Biochemist: This site on a PH domain-containing protein from Pseudomonadota is mostly helical, and mixes aromatic rings and small residues with charged groups. How does a nanobody cover the greasy parts while accommodating the charges?

Target: MDQRDEKRAWVTAIMTFIETQPYDPDRCARYVYTEALDAQAYRYRDRRLDTLLDTIGGMSAGDEFHYSRDELVEMLRSYLRDAE

Starting nanobody: QVQLVESGGGLVQAGGSLKVSCAASGRTLSIFLVAWFRQAPGKEREFVSGIYRSGSTKYADSVKGRFTISRDNTKNTVSLQMDSLKPEDTAVYYCAAYQPVYDSSGNLVMVSYWGQGTQVTVSS

Structural biologist: All structures and binding effects here are model predictions, not laboratory measurements. Numbering is sequential along each chain, not an antibody scheme. Initially, the binder's Leu33, Ala35, Phe47, Lys58 and Tyr98 gather around target Phe65. Its CDR2 meets target Thr51, Asp54 and Thr55, while CDR3 covers target Tyr33 and Leu37. Each step is compared with the parent sequence, the best design so far.

Biochemist: What does L33F do in CDR1?

Structural biologist: Predicted affinity decreases sharply. Binder Leu33 rests against target Phe65, but with phenylalanine there is no reliable pose. The larger ring may crowd that contact.

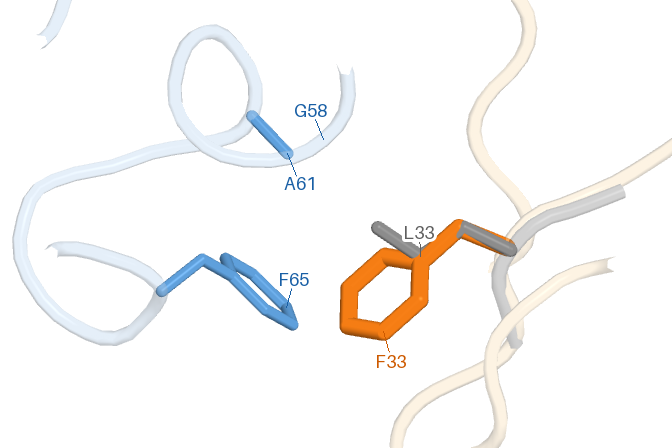
L33F laid onto the parent's pose, with the old side chain gray, the new one orange, and target Gly58, Ala61 and Phe65 blue. In every panel, a dashed line is a polar contact in that particular model; some don't hold up in repeat predictions, and the text doesn't count them.

Biochemist: And Y52E in CDR2?

Structural biologist: It is expected to reduce affinity greatly, and the complex becomes uncertain. Binder Tyr52 lies against target Asp54 and Thr55. Glutamate removes the ring and probably puts one negative charge beside another.

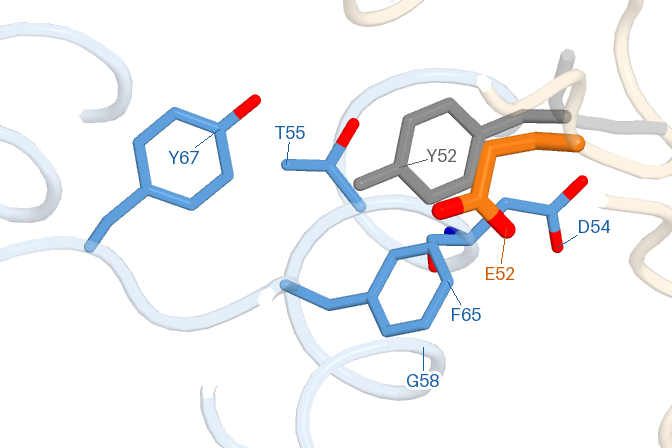
Y52E with target Asp54, Thr55 and Phe65.

Biochemist: How about Y98I in CDR3?

Structural biologist: Predicted affinity decreases steeply, with no dependable pose. Binder Tyr98 covers target Ala61 and Phe65. Isoleucine is hydrophobic too, but presumably lacks the reach and flat face needed.

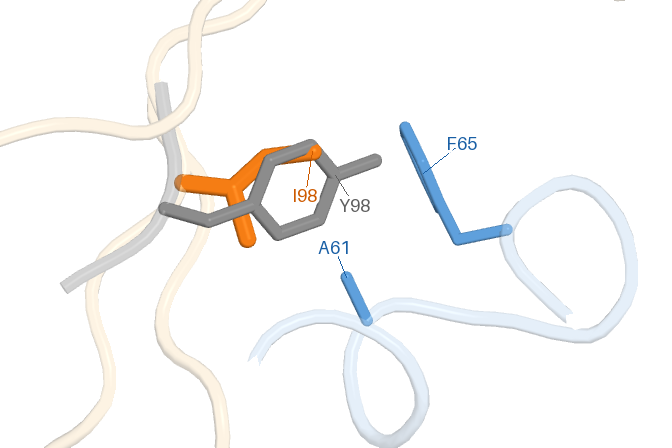
Y98I with target Ala61 and Phe65.

Biochemist: What about Y98R/L108T?

Structural biologist: The pair is expected to reduce affinity severely. Besides replacing that ring with a charged group, it shortens binder Leu108, which contacts target Tyr33 and Leu37. Two nonpolar contacts turn more polar, but without a trustworthy pose or separate variants, the blame cannot be divided.

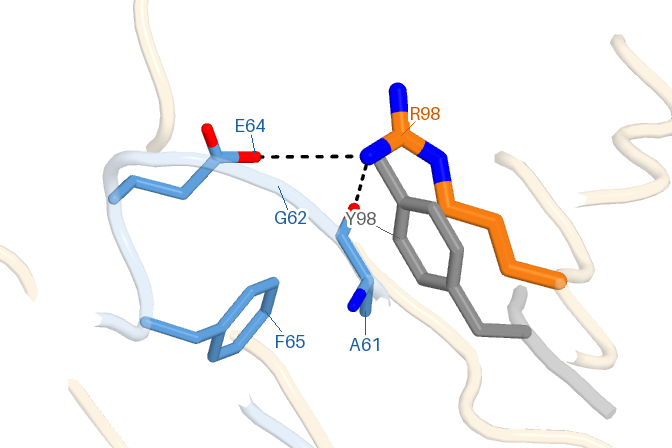
The Y98R substitution with target Ala61, Glu64 and Phe65.

Biochemist: And S56Q/K58Y, both in CDR2?

Structural biologist: Predicted affinity decreases greatly, and no clear binding mode emerges. Binder Ser56 only grazes target Thr51, while Lys58 leans on target Phe65. Added bulk at either position, or the lost positive charge near an acidic surface, could be responsible.

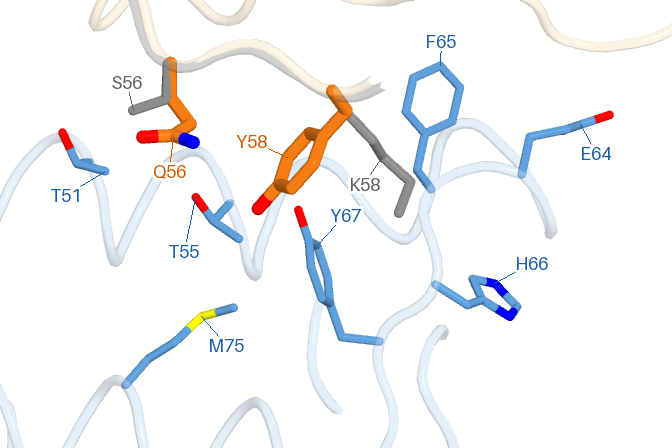
S56Q/K58Y laid onto the parent's pose, with target Thr51, Glu64 and Phe65.

Biochemist: What happens with S54R?

Structural biologist: Predicted affinity is essentially unchanged. Binder Ser54 hydrogen-bonds to target Thr51. Arginine instead lies against target Tyr42, Asp50 and Asp54, keeping the backbone hydrogen bond to Asp54. Binder Arg53 and Tyr102 lose some packing, so gains and losses may cancel. The parent sequence stays.

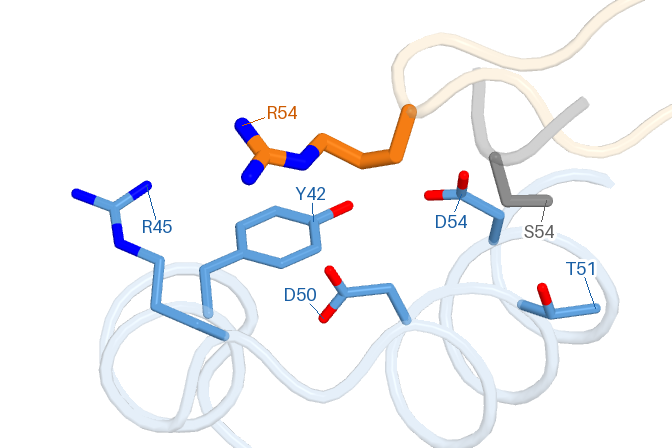
S54R with target Tyr42, Asp50, Thr51 and Asp54.

Biochemist: What does S56Q/L108R give?

Structural biologist: It is expected to reduce affinity, and the pose is uncertain. Arginine brings charge to where binder Leu108 meets target Tyr33 and Leu37, a plausible cost. However, S56Q appears in both this pair and the earlier one, so it may contribute.

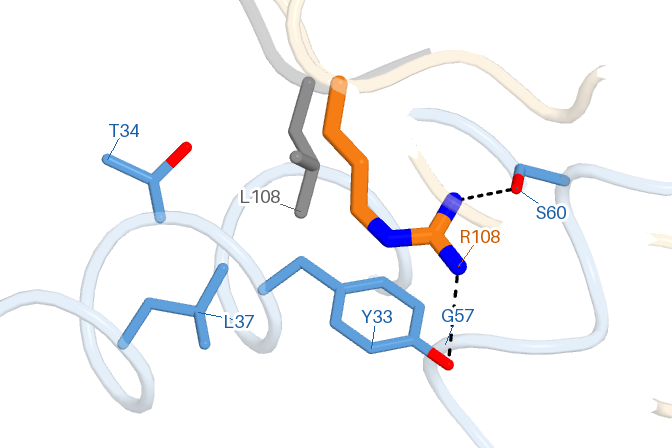
The L108R substitution with target Tyr33, Thr34 and Leu37.

Biochemist: And L108I/S112A in CDR3?

Structural biologist: Predicted affinity holds about level, so neither is kept. Binder Ile108 retains target Tyr33 and trades Leu37 for Thr34, suggesting that another aliphatic shape fits. Binder position 112 makes no lasting contact as either serine or alanine.

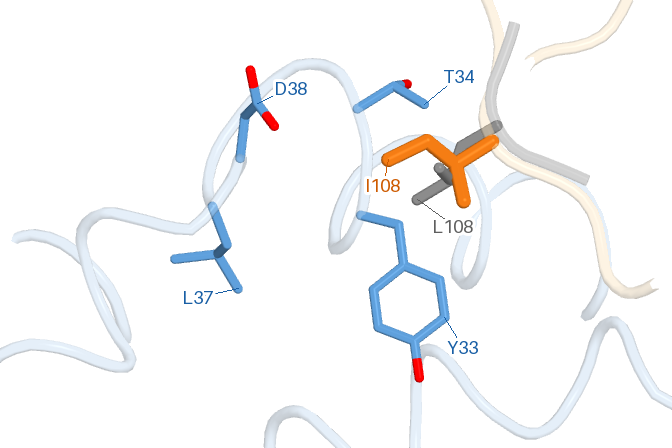
The L108I substitution with target Tyr33, Thr34 and Leu37.

Biochemist: How does L33I/A35L fare in CDR1?

Structural biologist: A large decrease in affinity is predicted, with no settled pose. Both original binder residues touch target Phe65. The replacements remain hydrophobic, so altered branching or extra volume is the likelier problem.

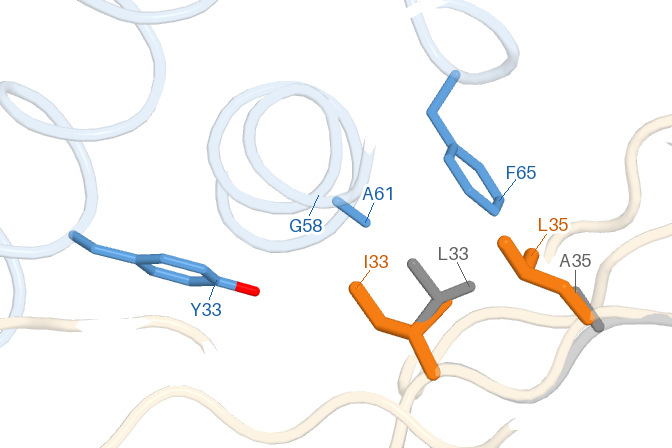
L33I/A35L laid onto the parent's pose, with target Gly58, Ala61 and Phe65.

Biochemist: What about S54D/Y102R?

Structural biologist: Predicted affinity decreases sharply, leaving no credible complex. The binder's new aspartate would sit near target Asp50 and Asp54, inviting repulsion, while arginine replaces a CDR3 ring that rests on target Leu37. Either could do the damage.

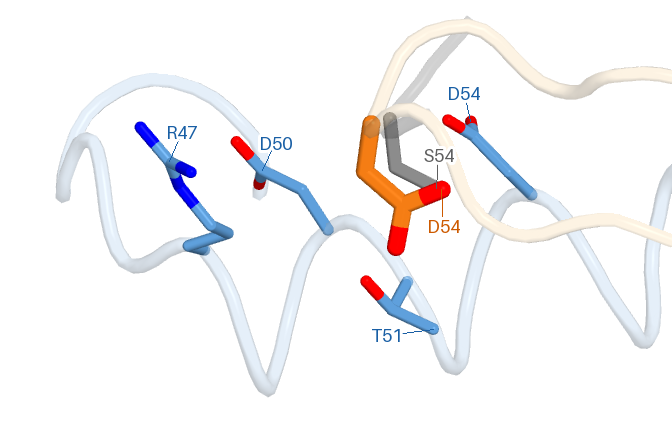
The S54D substitution laid onto the parent's pose, with target Arg47, Asp50, Thr51 and Asp54.

Biochemist: And Y98F/L108V?

Structural biologist: No real change in affinity is expected, and the parent sequence stands. Binder Phe98 keeps the contacts with target Ala61 and Phe65, implying that the ring matters more than the hydroxyl. Binder Val108 touches target Tyr33 and Thr34, as isoleucine does, and binder Lys58 gains a hydrogen bond to target Tyr67.

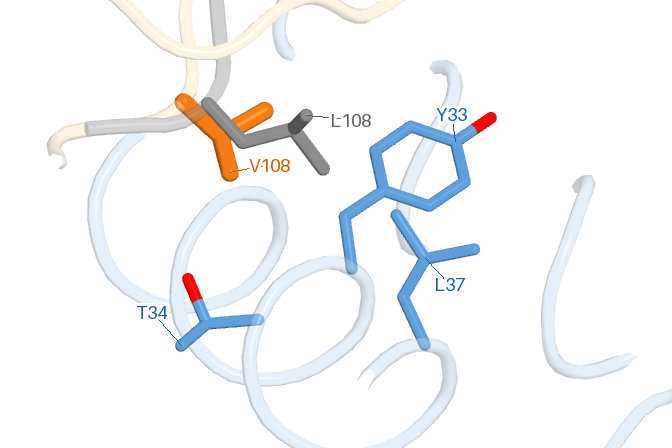
The L108V substitution with target Tyr33, Thr34 and Leu37.

Biochemist: What does Y102Q do?

Structural biologist: Predicted affinity stays much the same, so it is not adopted. Binder Gln102 gives up the tyrosine's contact with target Leu37, with small shifts in CDR2 packing. That contact seems dispensable.

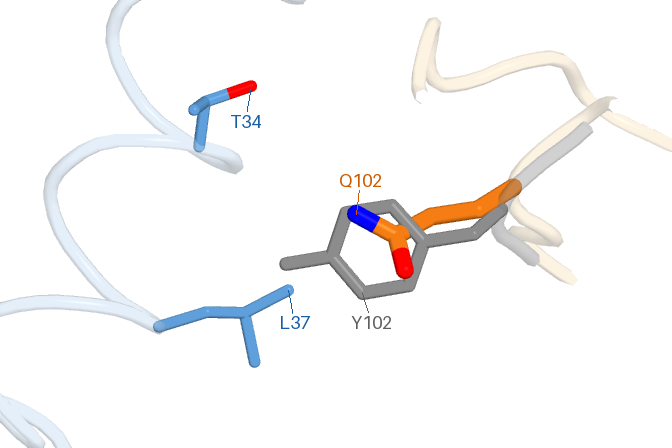
Y102Q with target Thr34 and Leu37.

Biochemist: How about P100W in CDR3?

Structural biologist: Predicted affinity increases greatly. Binder Pro100 touches only target Tyr33, whereas tryptophan spreads across Ala29, Arg30, Tyr33 and Ser60 and hydrogen-bonds to the backbone of target Gly57. The indole apparently fills unused space while satisfying its own NH. The gain comes despite binder Arg53 losing its salt bridge to target Asp54, and binder Ala35 its contact with Phe65. This becomes the parent sequence.

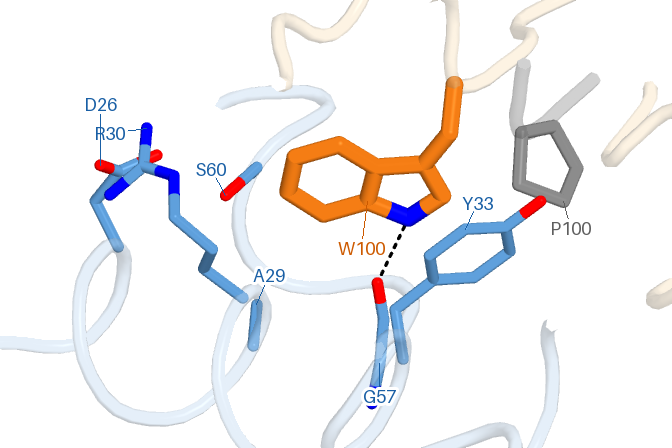
P100W with target Ala29, Arg30, Tyr33, Gly57 and Ser60.

Biochemist: On that background, what does Y52S/Y98N do?

Structural biologist: It is expected to reduce affinity drastically, and the pose is unresolved. Small polar groups replace the binder rings covering target Asp54 and Thr55, and Ala61 and Phe65. Trp100 apparently cannot compensate for losing both.

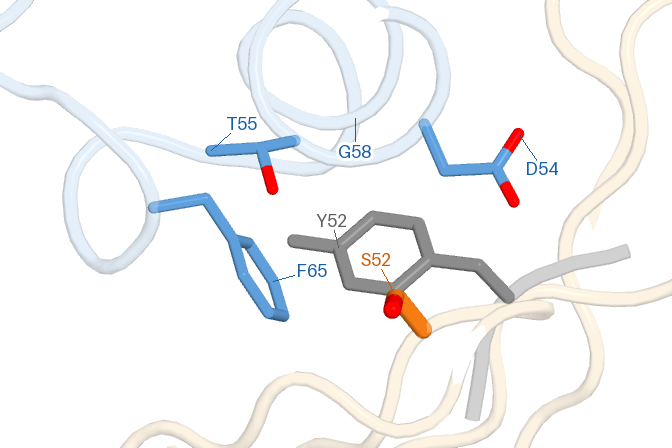
The Y52S substitution with target Asp54, Thr55 and Phe65.

Biochemist: And F32L/S54A?

Structural biologist: Together they are expected to enhance affinity. In CDR1, binder Phe32 has no persistent contact, but leucine settles against target Asp54 and Gly57. Binder Ala54 lacks the serine hydroxyl that by now bonds to target Asp54, yet its backbone hydrogen-bonds to target Arg47 and Asp54, and it touches Asp50. Binder Ala35 also regains target Phe65, while some CDR3 contacts lapse. A closer fit may explain the gain, though neither substitution can be credited alone. Both enter the parent sequence.

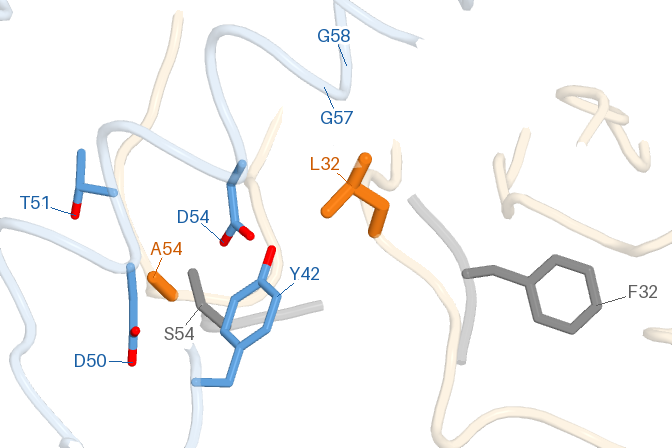
F32L/S54A with target Asp50, Asp54 and Gly57.

Biochemist: What about V109A in CDR3?

Structural biologist: Predicted affinity barely moves, and valine stays. Binder Val109 merely brushes target Arg30, and alanine makes no regular contact, so there seems little to lose.

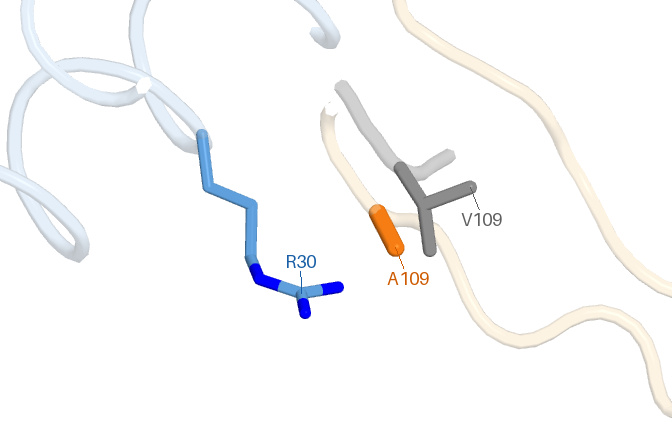
V109A with target Arg30.

Biochemist: And Y52N?

Structural biologist: Predicted affinity decreases. Binder Asn52 hardly reaches target Asp54 and Thr55, which tyrosine covers. Binder Ala35 and framework Phe37 also lose contact with target Phe65. Since even a neutral replacement costs something, the ring itself probably matters, perhaps by steadying the wider interface.

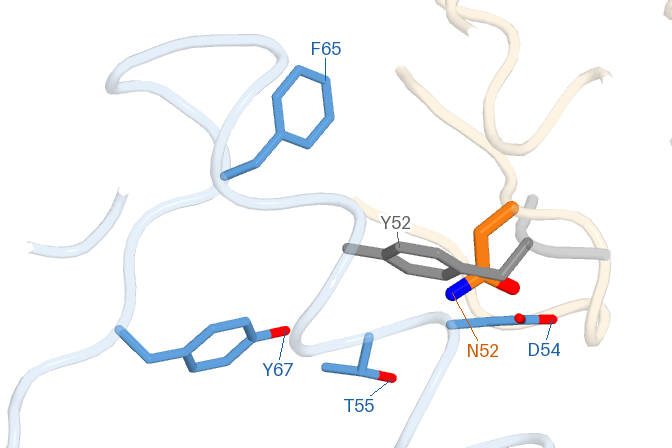
Y52N with target Asp54, Thr55 and Phe65.

Biochemist: How does Y102I fare?

Structural biologist: It is expected to leave affinity about the same, and is not kept. Binder Tyr102 now only skims target Leu37, and isoleucine finds no stable contact. As with glutamine, the position looks peripheral.

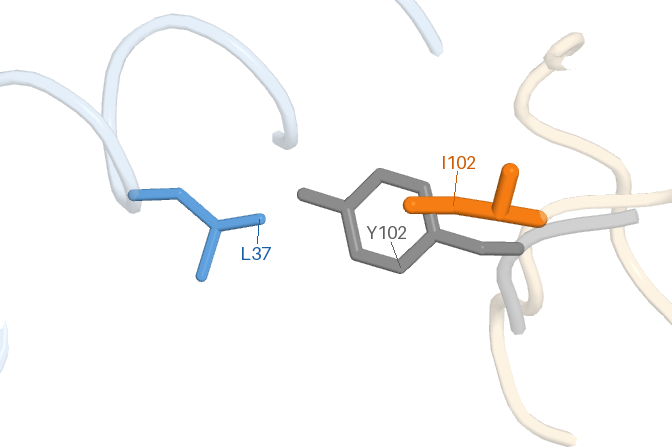
Y102I with target Leu37.

Biochemist: What does L33N do?

Structural biologist: Predicted affinity decreases steeply, without a convincing pose. Asparagine is near leucine in size but would put a polar amide against target Phe65. Taken with the phenylalanine result, binder position 33 seems sensitive to both polarity and shape.

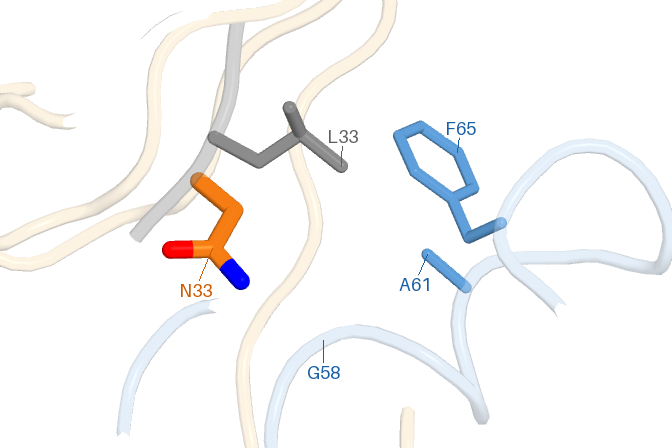
L33N with target Gly58, Ala61 and Phe65.

Biochemist: Which design is best overall?

Structural biologist: The one carrying F32L/S54A/P100W. Its predicted affinity is far above the starting design's, and its interface is confidently modelled.

Final nanobody: QVQLVESGGGLVQAGGSLKVSCAASGRTLSILLVAWFRQAPGKEREFVSGIYRAGSTKYADSVKGRFTISRDNTKNTVSLQMDSLKPEDTAVYYCAAYQWVYDSSGNLVMVSYWGQGTQVTVSS

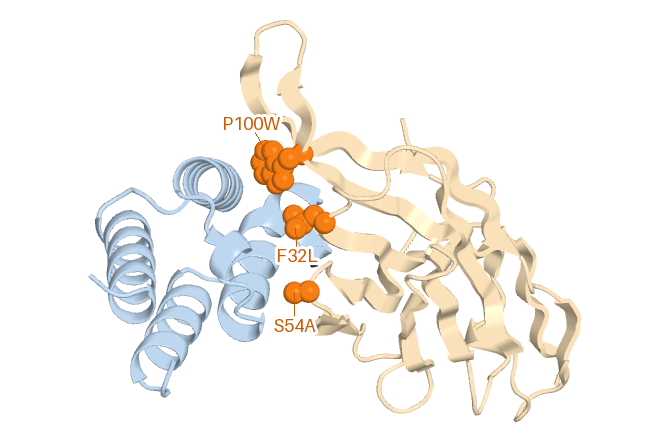
The whole final complex, with the target pale blue, the binder pale orange and the side chains that differ from the start as orange spheres.

Biochemist: So what does this target want from a binder?

Structural biologist: The predictions favor a close-fitting nonpolar surround for target Phe65: leucine at binder position 33 and an aromatic ring at 98, alongside Ala35 and framework Phe37 and Phe47. They favor tyrosine at 52 over target Asp54 and Thr55, and tryptophan at 100, lying against target Tyr33 and bonding to the Gly57 backbone. Leu32 and Ala54 are favored as a pair. Binder position 108 accepts leucine, isoleucine or valine, while 102 and 109 appear to contribute little.

They argue against added bulk or polarity around target Phe65, and against removing the binder's rings at 52 and 98. Acidic residues facing target Asp50 and Asp54 also look unfavorable, although that evidence is mixed with other changes. Adding positive charge there brings no predicted gain, so matching this surface's shape appears to count for more than pairing its charges.